Client: My target is a cupin from Sphingobacterium: MKTKTKNTPLSLYTALVFDKNKPLVALILETPMTKELRICLFEGVIIKDHKSPFPIVIHVQEGTMELGVEGDSFAMVKGDLICLEGGVMHNLKALENTIVRLSILKEDKLERVEQVINGN

My starting design is a 77-residue minibinder: SELEEAAERLRELLENMTPEQFQEAREQLEIMFMVFGDSLDQMEDFLADFLEENYGIEFTEEQKPVMLEVLARVLTQ

This is the structural model for those sequences.
């Protein structure tokens, strides 16, 4: 399900779907340096504590969520964004139906997947 | 065993993929790791749904960790 729409506008609202029980993730567009993901979070849905080795940008397009960052908690509303450095533990909890845009570096590669699964 | 049979079914699926299907599966694994990181149970659920929706293969809760292990080994090669 790879998006190949270069030089053509895309919408974060295309085929918008929520699931009461889990986050729904879609790749919306890809640049030479980043992947831009949409995460749809039904009210109460959680992305549990995790971290990435590279910086990420989290942007709230719609709704309200609680962002946990290494024990601190931030309420994020429509239009809010934050950059988290690599290695920063975080979690997300939707306080209402929320649309999040996540920007991630393409340097984050499949080698990391193998390390995590093998118990690094 | 049921775990070994589930793993073999998945390996056969992966071996029979076209290059385009294989690349798509690699991208899904990569994306789910970027979103869920080391939250393995959430990543397992998403990848199991991807496989069910696109290839009709199903996994029980006990089979999902083995599913993830096979996906990671085959798709990162």
């Amino acid at each position: 399900m790879k998006t190949k729409t270069k030089n053509t506008p895309l919408s974060l609202y295309t085929a918008l779907v929520f699931d009461k029980n889990k986050p729904l993730v879609a790749l919306i567009l890809e640049t030479p340096m980043t992947k831009e993901l949409r995460i749809c979070l039904f009210e109460g849905v959680i992305i549990k504590d995790h971290k990435s080795p590279f910086p990420i940008v989290i942007h709230v397009q719609e709704g309200t969520m609680e962002l946990g960052v290494e024990g601190d908690s931030f309420a994020m509303v429509k239009g809010d964004l934050i950059c988290l450095e690599g290695g920063v533990m975080h979690n997300l909890k939707a306080l209402e139906n929320t649309i999040v845009r996540l920007s991630i570096l393409k340097e984050d590669k499949l080698e990391r997947v193998e390390q995590v699964i093998n118990g690094n | 065993s049921e775990l070994e049979e589930a793993a073999e079914r998945l390996r056969e699926l992966l071996e029979n993929m076209t290059p385009e299907q294989f690349q798509e599966a690699r991208e899904q694994l990569e994306i789910m790791f970027m979103v869920f990181g080391d939250s393995l149970d959430q990543m397992e659920d998403f990848l199991a749904d991807f496989l069910e929706e696109n290839y009709g293969i199903e996994f029980t809760e006990e089979q999902k960790p083995v599913m993830l292990e096979v996906l990671a080994r085959v798709l990162t090669q």

How does it sit?

Consultant: All structures and binding outcomes here are computed, not measured. The binder's second helix lays Ile31, Met34, Val35 and Phe36 over a hydrophobic surface that includes target Val25, Leu37, Ile39, Ile47 and Ile104. On the third helix, Gln42 hydrogen-bonds to the backbone of target Ile46 and Lys48. Binder Phe33 and the fourth helix meet the target's helical stretch from Leu110 to Ile117.

Client: Is Val35Glu expected to gain or lose affinity?

Consultant: It is predicted to lose a great deal. Valine rests against target Val25 and Ile39, and its backbone hydrogen-bonds to target His50. With glutamate, the binder has no reliable placement, probably because burying a charge there is costly.

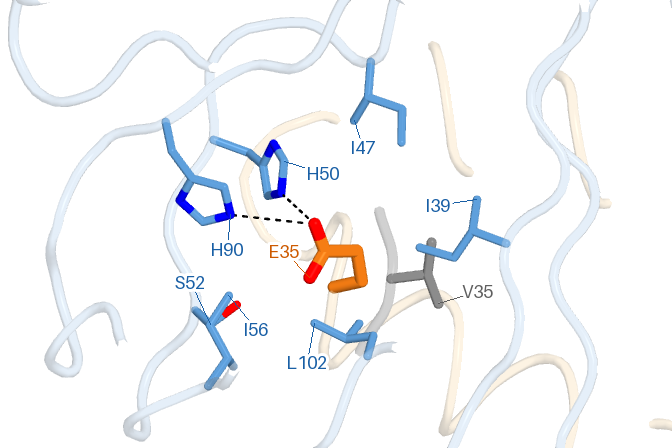
Val35Glu near target Ile39, Ile47 and His50, with the old side chain gray, the new one orange and target residues blue. In every panel, a dashed line is a polar contact in that particular model; the text follows the consensus of the predictions, so the two can differ.

Client: Where does Val35Arg land relative to the start?

Consultant: Far below it in the predictions, again without a dependable binding mode. Either charge fares badly, suggesting that the hydrophobic site suits neither.

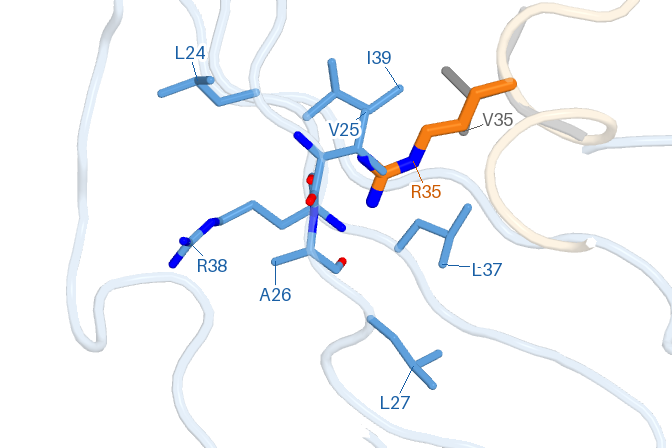
Val35Arg laid onto the earlier design's pose, near target Val25, Leu37 and Ile39.

Client: Were the binder to carry Met34Gln, how would it fare?

Consultant: Likely on par. Methionine touches target Lys35 and Ile104. Glutamine keeps Ile104, meets target Asp108 and hydrogen-bonds to the backbone of target Leu105. That polar contact may offset the loss of a greasy side chain.

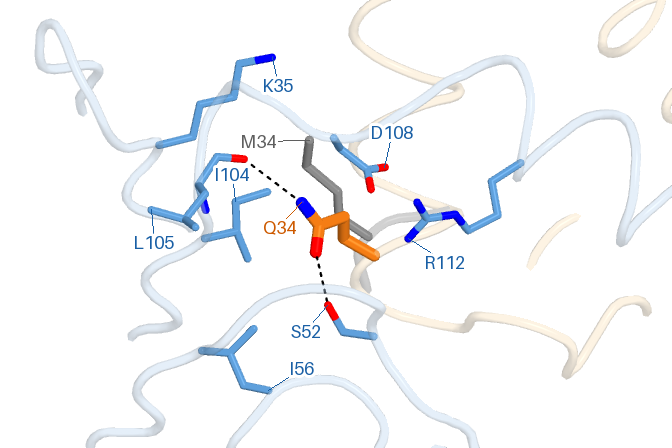
Met34Gln among target Lys35, Ile104, Leu105 and Asp108.

Client: Might Phe33Tyr be expected to bind more poorly?

Consultant: No, predicted binding is similar. The ring stays against target Val113 and Val116 and adds target Pro53. Contacts come and go elsewhere, but either aromatic ring seems to do the job.

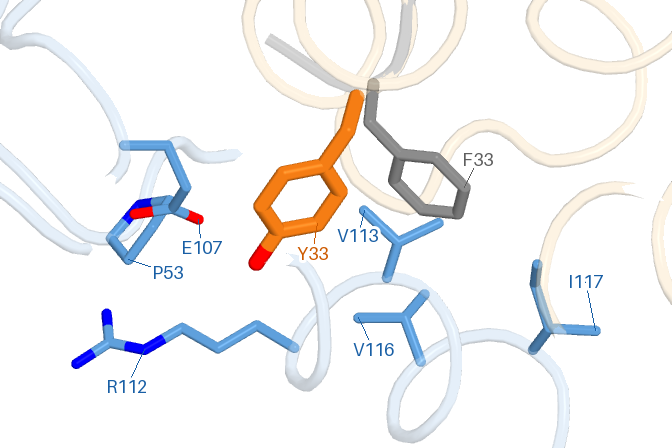
Phe33Tyr beside target Pro53, Val113 and Val116.

Client: Would ordering Val35Ala give me a better binder?

Consultant: No, an equivalent one is predicted. Alanine keeps target Val25 but gives up target Ile39 and the backbone bond to His50. A smaller nonpolar group is apparently much easier to accommodate than a charge.

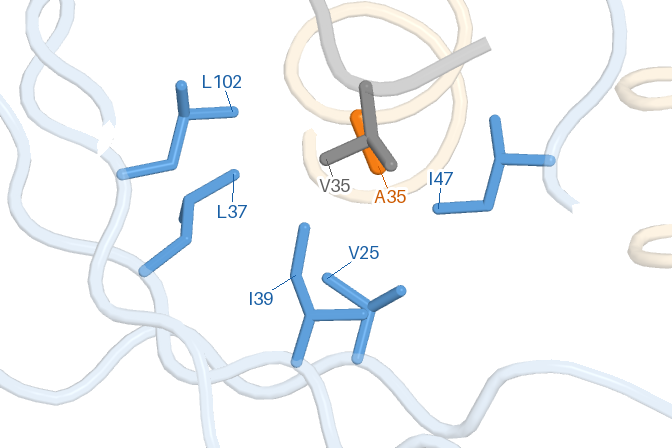
Val35Ala near target Val25, Leu37 and Ile39.

Client: Should I expect Glu69Asp to gain or lose affinity?

Consultant: Likely neither. On the fourth helix, glutamate only grazes target Ile117, and the shorter aspartate makes no lasting contact, so little seems to be at stake. The starting design remains the current lead.

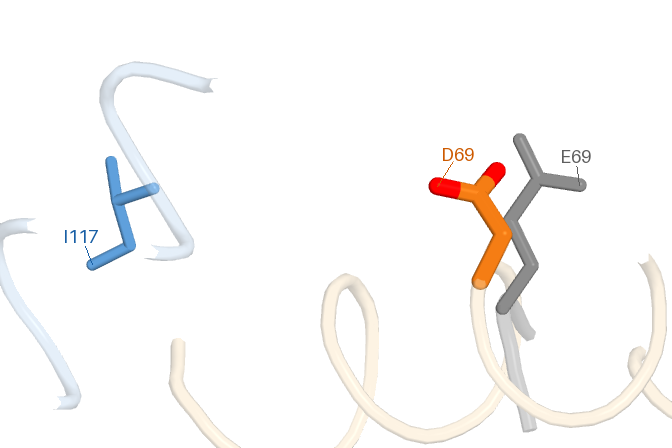
Glu69Asp with target Ile117.

Client: Where does Ser39Asn land relative to the current lead?

Consultant: Above it, as modelled. In the loop after the second helix, serine only brushes target Lys48, Asp49 and His50. Asparagine's longer amide hydrogen-bonds to the Asp49 backbone, which may outweigh the loss of binder Asp41's salt bridge to Lys48. This design becomes the current lead.

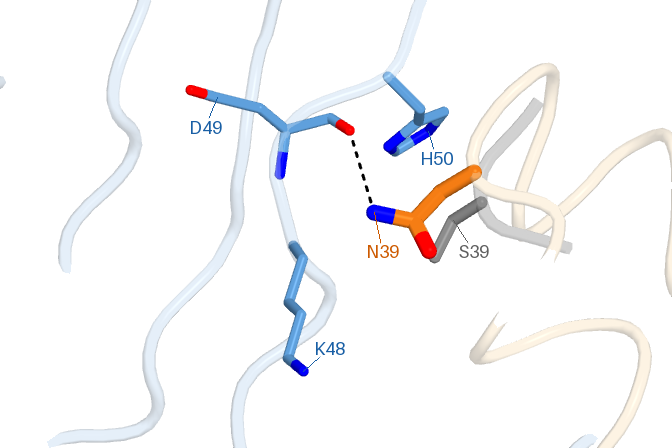
Ser39Asn beside target Lys48, Asp49 and His50.

Client: How would that design fare with Gly37Glu?

Consultant: Likely far worse. This loop glycine lies lightly against target His50, Lys51 and Arg112, and with glutamate no trustworthy complex emerges. Despite the positive charges nearby, the turn may need glycine's small size or backbone freedom.

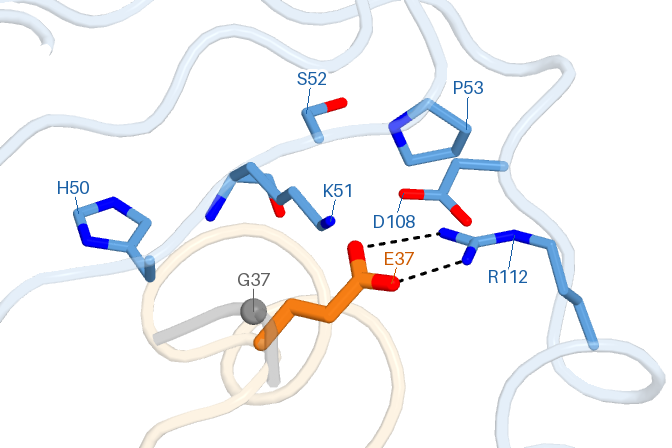
Gly37Glu near target His50, Lys51 and Arg112.

Client: Might Gln42Val bind more poorly?

Consultant: Yes, much poorer binding is expected, and the binder's placement becomes uncertain. Valine's short, nonpolar side chain cannot replace glutamine's hydrogen bonds to the backbone of target Ile46 and Lys48, which plausibly anchor the third helix.

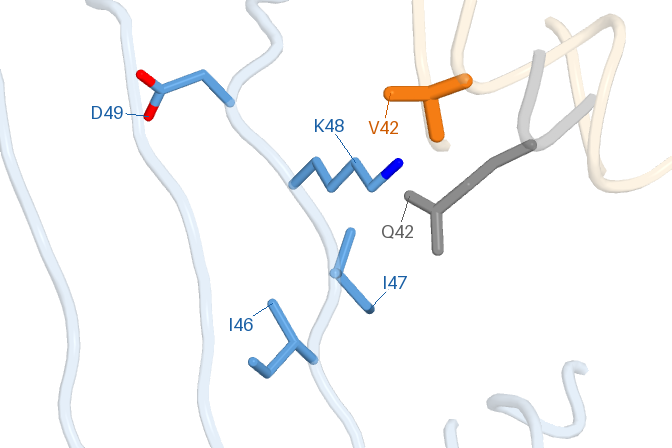
Gln42Val beside target Ile46, Ile47 and Lys48.

Client: Would Met34Ile give me a better binder than I have now?

Consultant: No, a worse one is predicted. Isoleucine keeps target Ile104 and trades target Lys109 for Asp108, while binder Asp38 and Asn39 lose their hydrogen bonds to the target backbone. Since unbranched glutamine is tolerated in the starting design, branching near the backbone may be what unsettles the loop.

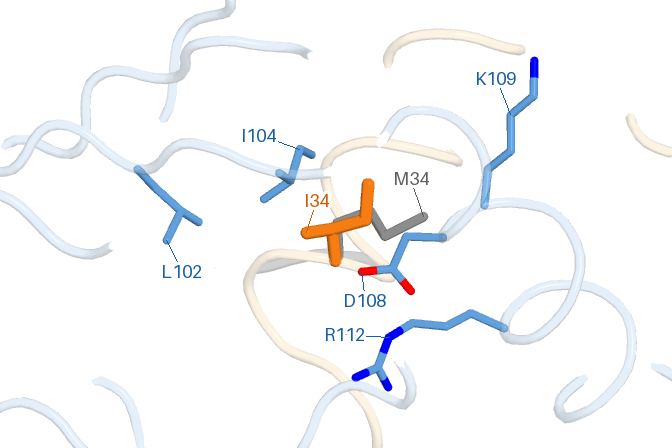
Met34Ile among target Ile104, Asp108 and Lys109.

Client: Is Glu27Phe predicted to gain or lose affinity?

Consultant: A loss is predicted. This second-helix glutamate has no persistent partner in the current lead, whereas phenylalanine reaches target Leu27. The contacts don't explain the decline.

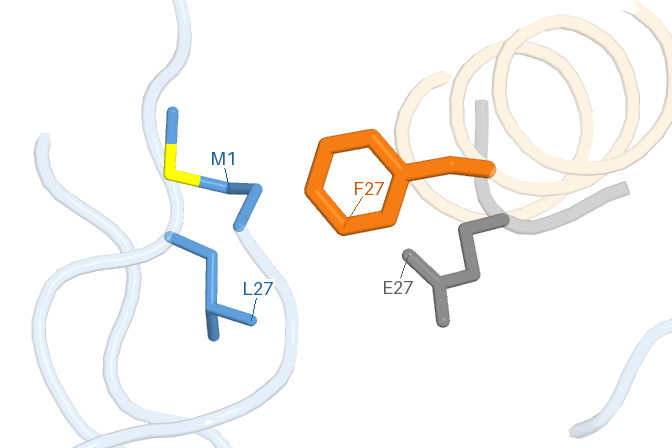
Glu27Phe near target Met1 and Leu27.

Client: Where does Phe46His land?

Consultant: Above the current lead in the predictions. On the third helix, phenylalanine hardly reaches target Pro23. Histidine hydrogen-bonds to that residue's backbone and leans on target Lys22, so a polar ring seems to suit this loop. The substitution is carried forward with Ser39Asn.

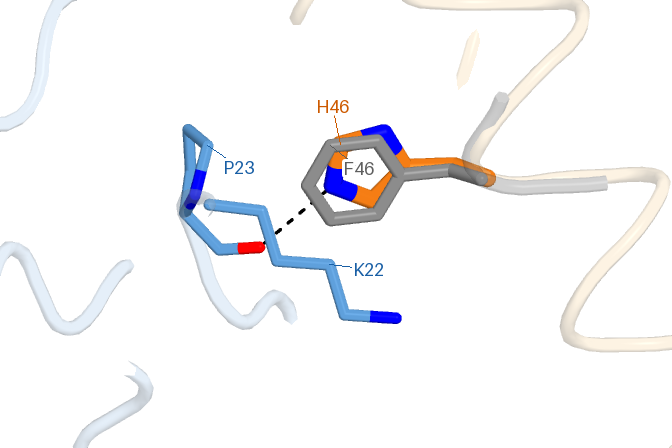
Phe46His beside target Lys22 and Pro23.

Client: Were the binder also to carry Met32Ala, how would it fare?

Consultant: Likely better. This second-helix methionine only skims target Val25, and alanine makes no stable contact. However, binder Phe36 now reaches Val25, and binder Phe33 exchanges target Ser52 and Phe54 for Arg112. Removing bulk may let the neighbours settle. The current lead now includes Met32Ala too.

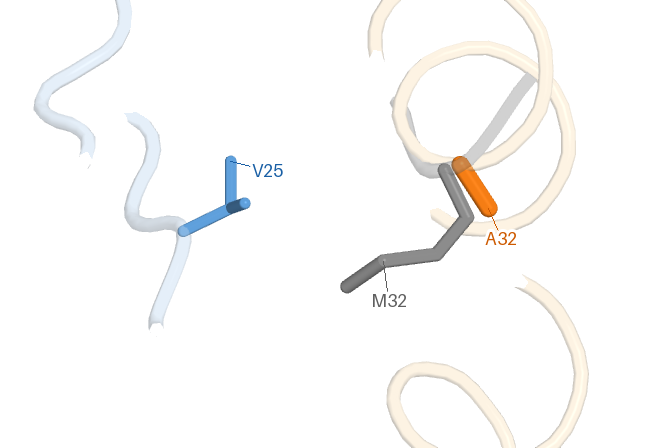
Met32Ala with target Val25.

Client: Might Leu40Lys be expected to weaken binding?

Consultant: No, similar binding is predicted. On the third helix, leucine just grazes target Ile117, while lysine lies against it and hydrogen-bonds to its backbone. Binder Arg73 also gains a salt bridge with target Glu114. Competition from water may limit the value of these polar contacts, and the current lead keeps leucine.

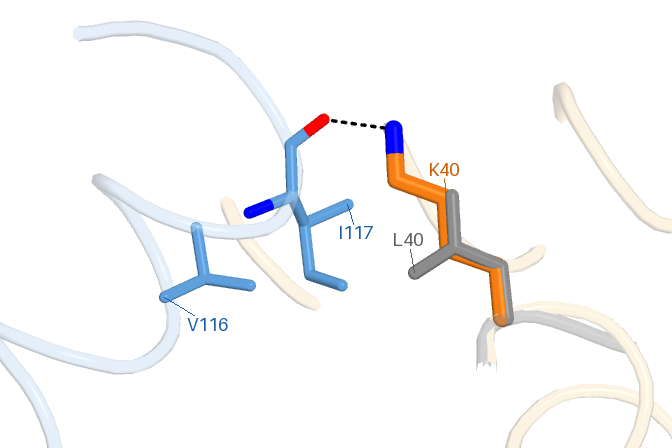
Leu40Lys near target Val116 and Ile117.

Client: Would ordering Phe36Met get me a better binder?

Consultant: No, the prediction is a worse one. Phenylalanine spans target Pro23, Val25 and Ile47, whereas methionine makes only glancing contacts. A flexible chain probably fills this patch less well than a broad ring.

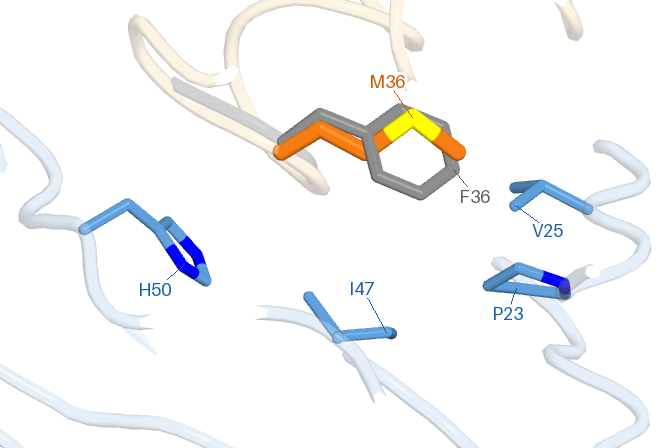
Phe36Met among target Pro23, Val25, Ile47 and His50.

Client: Is Gln42Glu expected to gain or lose affinity?

Consultant: It is predicted to lose affinity. Glutamate still rests against target Lys48, but the hydrogen bonds to the backbone of target Ile46 and Lys48 disappear. Like valine, it has no side-chain hydrogen-bond donor, which points to glutamine's amide as the useful feature.

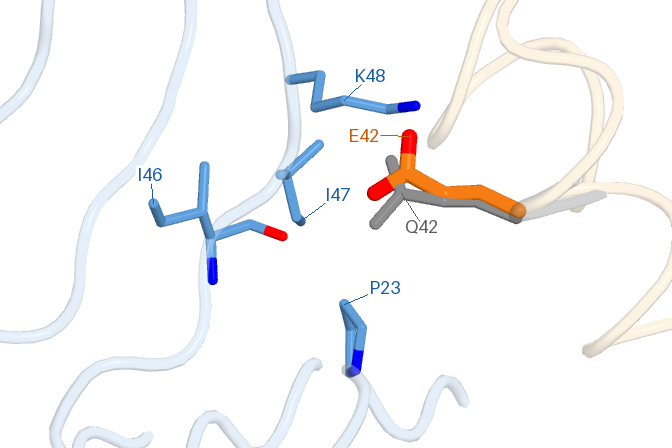
Gln42Glu beside target Ile46, Ile47 and Lys48.

Client: Where does Val35Met stand against the current lead?

Consultant: Below it, as computed. Methionine keeps valine's contacts and adds target Leu37 and Leu102, but binder Phe33 loses target Pro53 and binder Met34 loses target Lys109. Given that alanine is tolerated, the longer chain may overfill the site and nudge the helix.

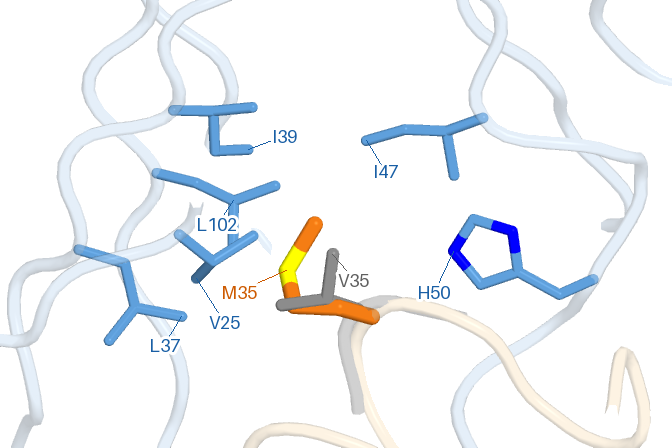
Val35Met among target Val25, Leu37, Ile39 and Leu102.

Client: Which design is best overall?

Consultant: The one combining Met32Ala, Ser39Asn and Phe46His, which is predicted to be far better than the start: SELEEAAERLRELLENMTPEQFQEAREQLEIAFMVFGDNLDQMEDHLADFLEENYGIEFTEEQKPVMLEVLARVLTQ

Its interface is confidently modelled. Binder Asn39 hydrogen-bonds to the backbone of target Lys48 and Asp49, and binder Asp41 again pairs with Lys48. Binder His46 now rests on target Val25, so its earlier bond to target Pro23 may not be the whole reason it helps.

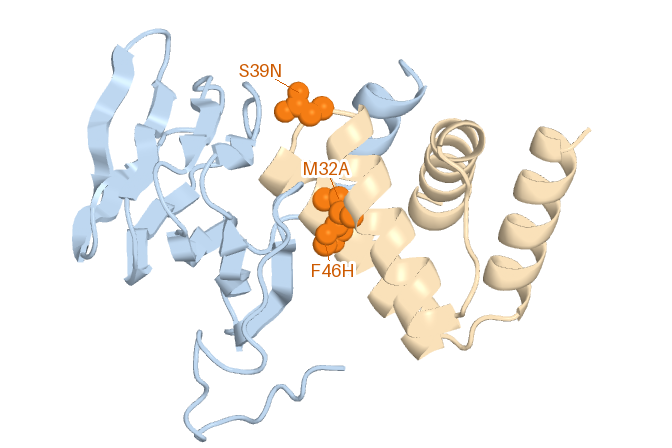
The final complex, with the target pale blue, the binder pale orange and the side chains of Ala32, Asn39 and His46 as orange spheres.

Client: So what does this target want from a binder?

Consultant: The predictions favor a closely fitting nonpolar face on the second helix. That means a small hydrophobic residue at binder position 35 against target Val25, phenylalanine at 36, and phenylalanine or tyrosine at 33 against target Val113 and Val116. Position 34 does better with an unbranched chain, and 32 with alanine.

Around that face, they favor polar groups that can reach the target backbone: glutamine at binder position 42, asparagine at 39 and histidine at 46, with glycine kept at 37. They argue against charge or extra length at 35, losing the ring at 36 or the amide at 42, and phenylalanine at 27. As positions 27, 35 and 40 show, added contacts alone need not improve predicted binding.